Mutating a nanobody against an Acidianus tRNA intron endonuclease

This site asks a binder to cover greasy helical side chains while accommodating the polar and charged groups around them. Burying a hydrocarbon surface is generally favorable, but burying a polar group without a partner carries a cost. The target is a tRNA intron endonuclease catalytic domain-containing protein from Acidianus, possibly a single domain of it, and the binder is a nanobody. All structures and binding outcomes here are computed, not measured.

Target sequence: MTETKVEELLTKIMSSKISEKDLQELQAIYSNDKNFWNKISVVIDLRLRSKKAKISSKVDNLIYLYDSSGKVIGIVIIYNENEPLKINEIFKFIEIAKSSNVDAYLAIIDKYGDITYYNLSEVSLSKG

Starting nanobody: EVQLVESGGGLVQAGGSLRLSCVASGIISGAYPMAWYRQPPGNERDWVATIISRVAVYADSVKGRFTVSRDNAKNTLYLQMNSLEPEDTATYYCWDYDNKIWGQGTLVTVSS

Numbering runs sequentially along each chain and follows no antibody scheme. Every mutation is in the binder and is made on the running best, initially the starting design.

Trial 1. Predicted binding verdict on A31T/S53H: improved. In CDR1, A31 only rests against target N38, whereas threonine hydrogen-bonds to it and reaches S41 and I109. In CDR2, S53 grazes target S41 and I44, whereas histidine lies against both, extends to I115 and hydrogen-bonds to D45. Both larger side chains plausibly fill unused space. The pair becomes the running best.

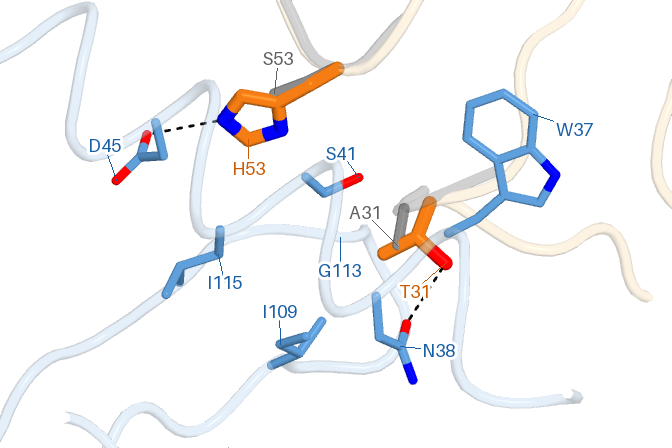
A31T/S53H near target N38, S41, D45, I109 and I115, with old side chains gray, new ones orange and target residues blue. Dashes in these pictures mark polar contacts in a single prediction; a bond that most other predictions lack is treated as absent in the text.

Trial 2. The predicted grip of the T50E/I52E variant loosens sharply. These CDR2 positions previously meet target L23 (T50) and I13, W37 and I44 (I52). The variant cannot be placed reliably, so its contacts are unknown, but two carboxylates are probably costly against so nonpolar a patch.

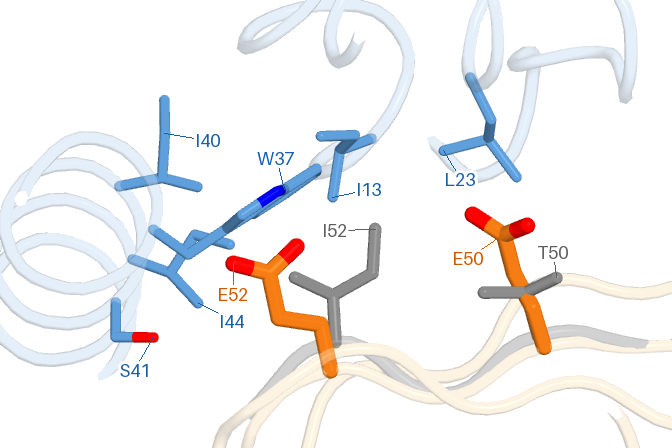
T50E/I52E laid onto the earlier design's pose, near target I13, L23, W37 and I44.

Trial 3. T31S/P33I is expected to leave the binder holding the target far less tightly. Serine lacks threonine's methyl group and keeps no stable contact. In CDR1, I33 meets target W37 as proline does, but neighboring Y32 loses that ring. The missing methyl and the loss of proline's rigidity could both contribute.

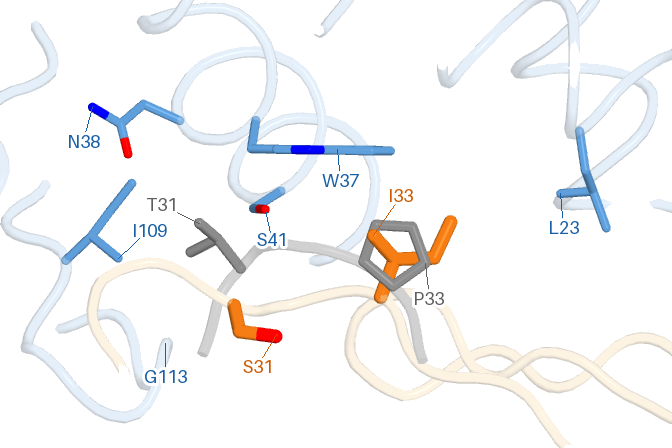
T31S/P33I near target W37, N38, S41 and I109.

Trial 4. Predicted binding verdict on A56G/Y97F: improved. In CDR2, position 56 only brushes target S16 either way. In CDR3, Y97 skims target L23 and Q27 in the running best, while phenylalanine settles against Q27. Binder V57 also gains target I13, though T31 leaves N38. Shedding the hydroxyl may allow a closer fit, or glycine may relax CDR2. Both mutations are carried forward.

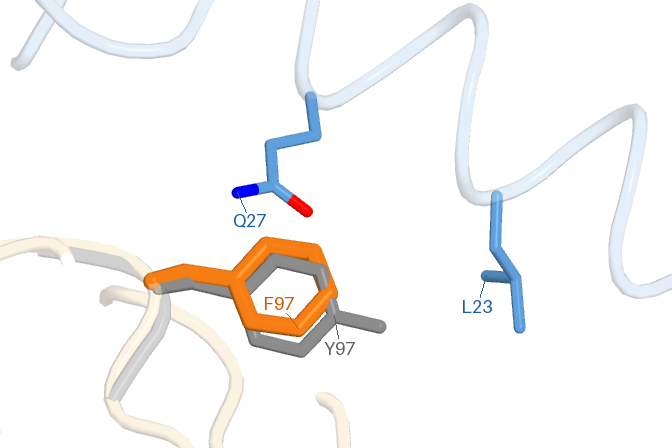
Y97F beside target L23 and Q27.

Trial 5. The modelled grip of the Y32D/I52L variant loosens. In CDR1, Y32 lies against target K34 and W37 and hydrogen-bonds to the backbone of D33 and K34; the short, charged aspartate keeps none of this. Leucine turns the firm contacts of I52 with target I13 and I44 into glancing ones, perhaps because it branches farther from the backbone.

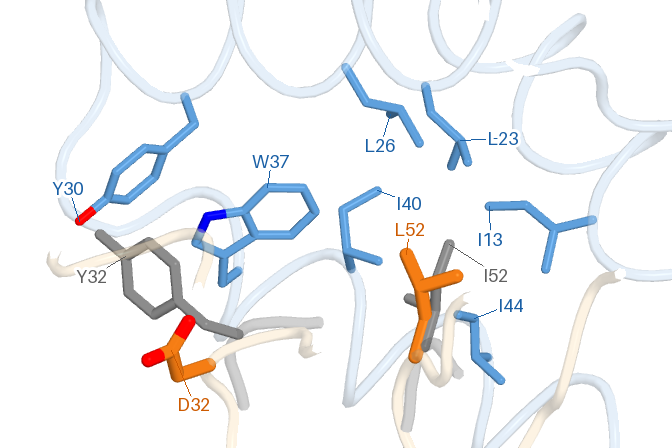
Y32D/I52L near target I13, L23, W37 and I44.

Trial 6. Y32F/H53I is predicted to leave binding much weaker. F32 still meets target K34 and W37 but loses the hydrogen bonds to their loop and helix backbone at D33 and K34. I53 retains only S41, giving up I44, I115 and the bond to D45. A new salt bridge from binder R54 to D45 apparently cannot compensate for removing both polar groups.

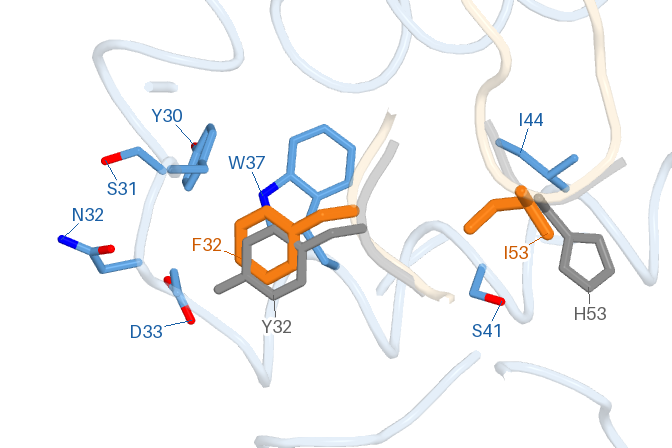
Y32F/H53I near target D33, W37, S41 and I44.

Trial 7. Predicted binding verdict on T31A/Y32K: much worsened. Alanine keeps the backbone hydrogen bond to target S41 but loses threonine's packing against S41 and I109. Lysine reaches target W37, yet replaces neither tyrosine's hydrogen bonds nor its contact with K34, whose like charge may repel it.

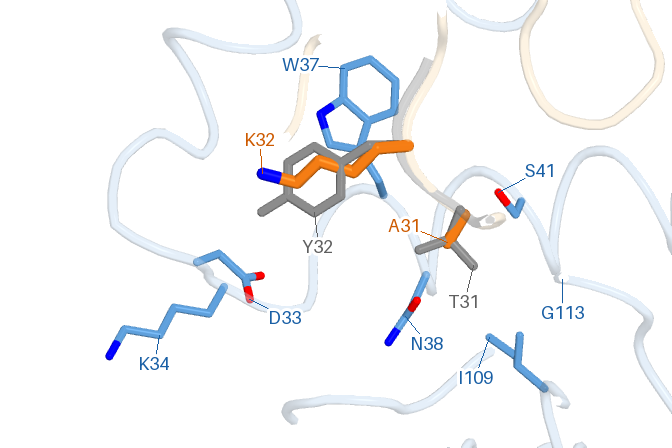
T31A/Y32K near target D33, K34, W37, S41 and I109.

Trial 8. The computed grip of the T31A/H53S variant loosens greatly. With both starting residues restored, A31 touches only target N38 and S53 only I44. The D45 hydrogen bond disappears, as does a salt bridge from binder R54 to target D114. This supports the first trial's pair without separating its members.

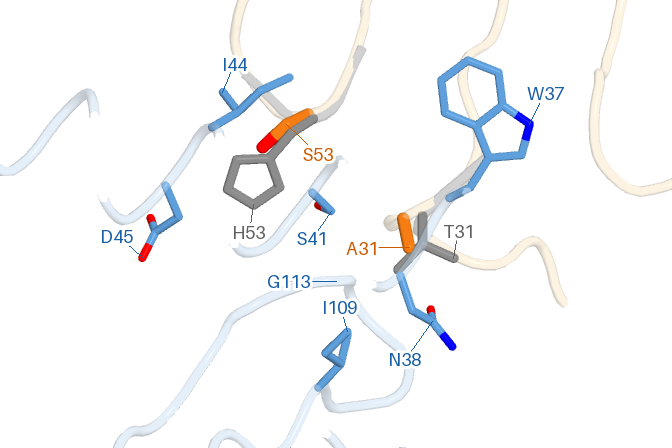
T31A/H53S near target N38, S41, I44, D45 and I109.

Trial 9. I52T/F97H is expected to leave the binder holding on about as tightly. Threonine, branched like isoleucine, keeps target I44 and trades I13 for W37. Histidine takes over phenylalanine's contact with Q27. Similar shapes may excuse the added polarity, although opposing effects could also cancel. The running best stands.

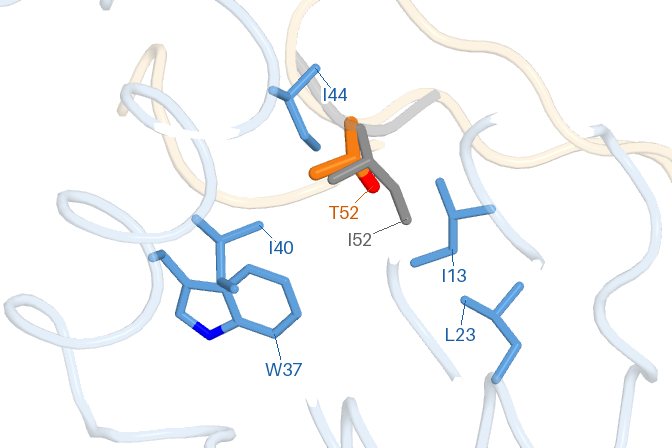
I52T near target I13, W37 and I44.

Trial 10. Predicted binding verdict on T31L/V57I: worsened. Leucine touches target W37 but loses threonine's hold on S41 and I109, including the backbone hydrogen bond. In CDR2, I57 meets target I13 and I18 just as valine does. The contacts therefore point toward position 31, where leucine may be too long.

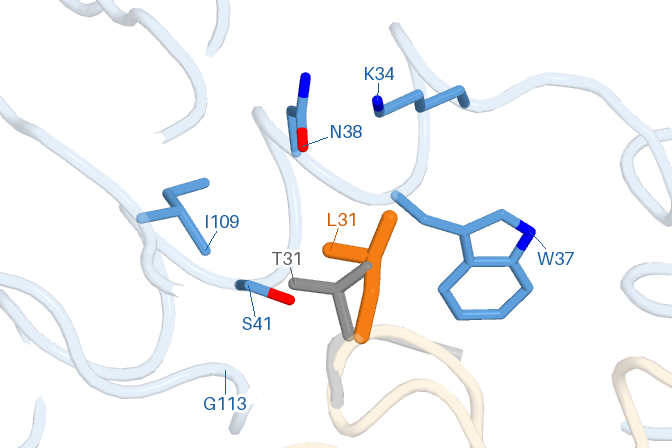
T31L near target W37, S41 and I109.

Trial 11. The predicted grip of the Y32R/F97G variant loosens markedly. Like lysine, arginine keeps target W37 but forfeits K34 and tyrosine's hydrogen bonds. Glycine has no side chain to set against Q27, so CDR3 probably loses a useful support as well.

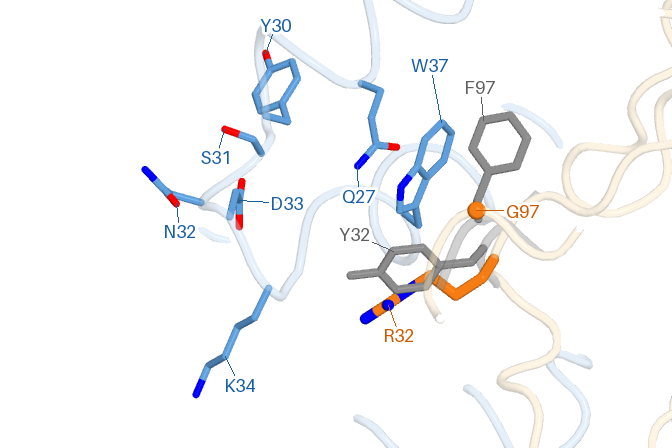
Y32R/F97G near target Q27, D33, K34 and W37.

Trial 12. T50A/F97I is expected to leave the binder less tightly attached. Position 50 is only faintly in touch with target L23 before and after. Isoleucine keeps phenylalanine's contact with Q27 and adds S31, while binder G56 gains a backbone hydrogen bond to target S16. These contacts do not explain the decline.

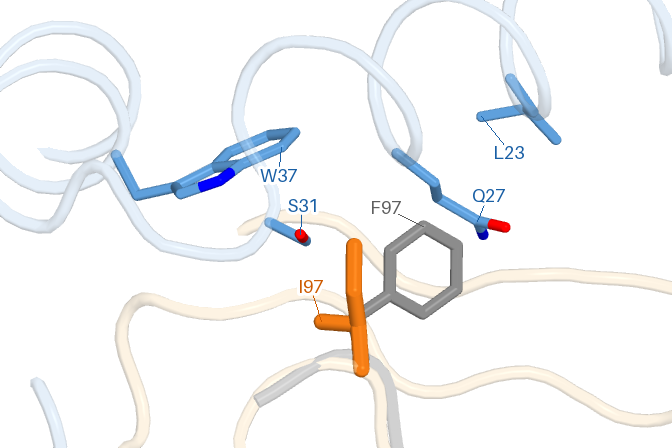
F97I near target Q27, S31 and W37.

Trial 13. Predicted binding verdict on P33K/H53Y: much worsened. Tyrosine preserves histidine's contacts, including the hydrogen bond to target D45, and adds L48. Lysine, however, loses proline's contact with W37, and binder T31 comes away from target S41 and I109. A disturbed CDR1 seems the likelier cause, though the bulkier tyrosine could share the blame.

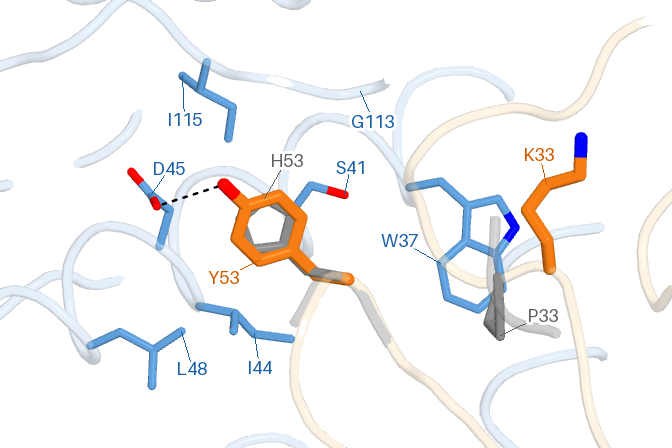
P33K/H53Y near target W37, S41, D45 and L48.

Trial 14. The modelled grip of the T31V/F97L variant tightens. Valine swaps threonine's hydroxyl for a methyl, keeps target S41, I109 and the backbone hydrogen bond, and adds K34 and W37. Leucine extends the Q27 contact to target S31 and W37, and binder K100 gains a hydrogen bond to the backbone of target S31. Fuller nonpolar cover of W37 may explain the gain. The pair joins the running best.

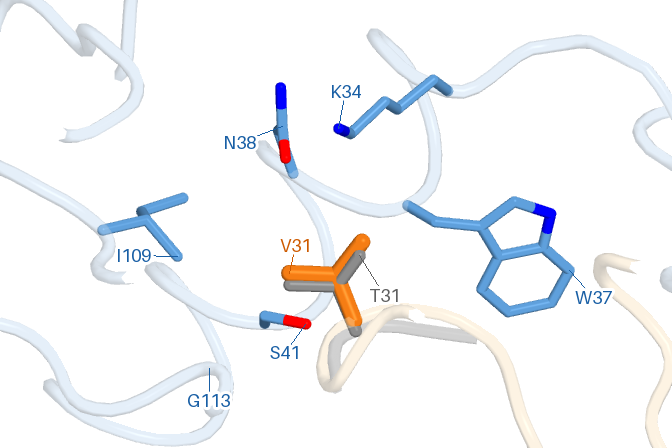
T31V near target K34, W37, S41 and I109.

Trial 15. S29I/R54N is predicted to leave the binder far more loosely held. In CDR1, S29 brushes target K34, while isoleucine finds no lasting partner. In CDR2, neutral asparagine loses arginine's salt bridge to target D114 and merely skims I44 and L48. Binder V31 also loses K34, W37 and its bond to S41, so both loops appear to suffer.

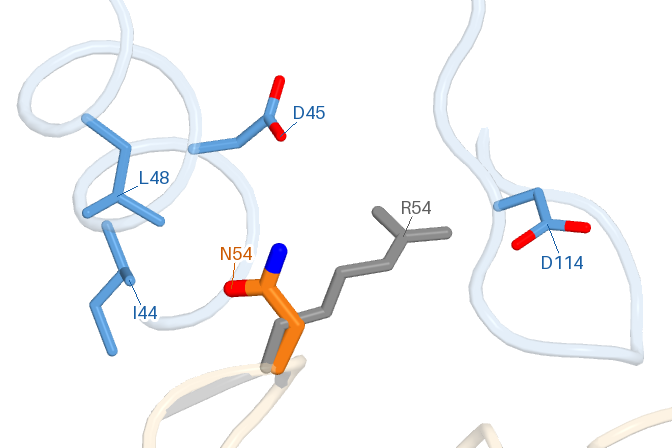
R54N near target I44, D45, L48 and D114.

Trial 16. Predicted binding verdict on G30K/P33R: much worsened. In CDR1, G30 lies lightly against the target's K111 to G113 stretch, while lysine makes no stable contact. Arginine still meets W37 in proline's place, but the binder shifts and V31 loses K34, W37 and its bond to S41. Replacing glycine and proline with long cations probably reshapes the loop.

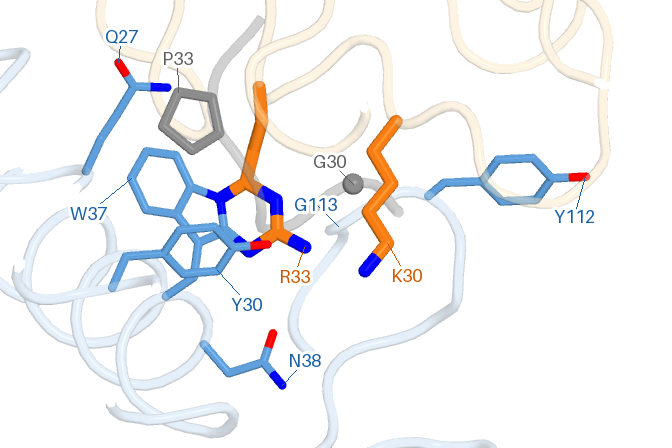
G30K/P33R near target W37, Y112 and G113.

The best design overall comes from trial 14 and differs from the start by A31V/S53H/A56G/Y97L. It is predicted to bind far better than the starting nanobody, with a confidently modelled interface.

Final nanobody: EVQLVESGGGLVQAGGSLRLSCVASGIISGVYPMAWYRQPPGNERDWVATIIHRVGVYADSVKGRFTVSRDNAKNTLYLQMNSLEPEDTATYYCWDLDNKIWGQGTLVTVSS

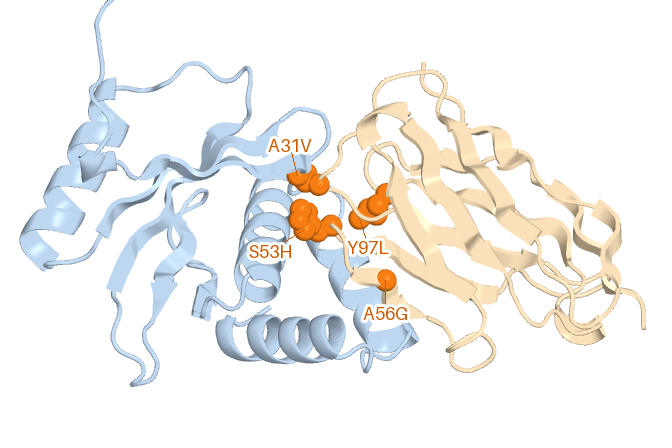
The whole final complex, with the target pale blue, the binder pale orange and side chains that differ from the start as orange spheres.

The predictions favor a close fit around target W37, although paired mutations make each position's share an inference. Binder position 31 prefers a compact side chain branched next to the backbone, valine or threonine, to reach target S41 and I109. Position 32 favors tyrosine, which offers both a ring and a hydrogen bond to the target backbone. Proline suits position 33, and leucine at 97 spans target Q27, S31 and W37.

In CDR2, the models favor I52, V55 and V57 over the greasy patch around target I13, I18 and I44, with threonine apparently tolerated at 52. The nearby acids call for polar partners: binder H53 for target D45, and binder R54 for target D114. The predictions argue against carboxylates at 50 and 52, charged residues at 30, 32 or 33, and shrinking 31, 53 or 97 until they lose their reach.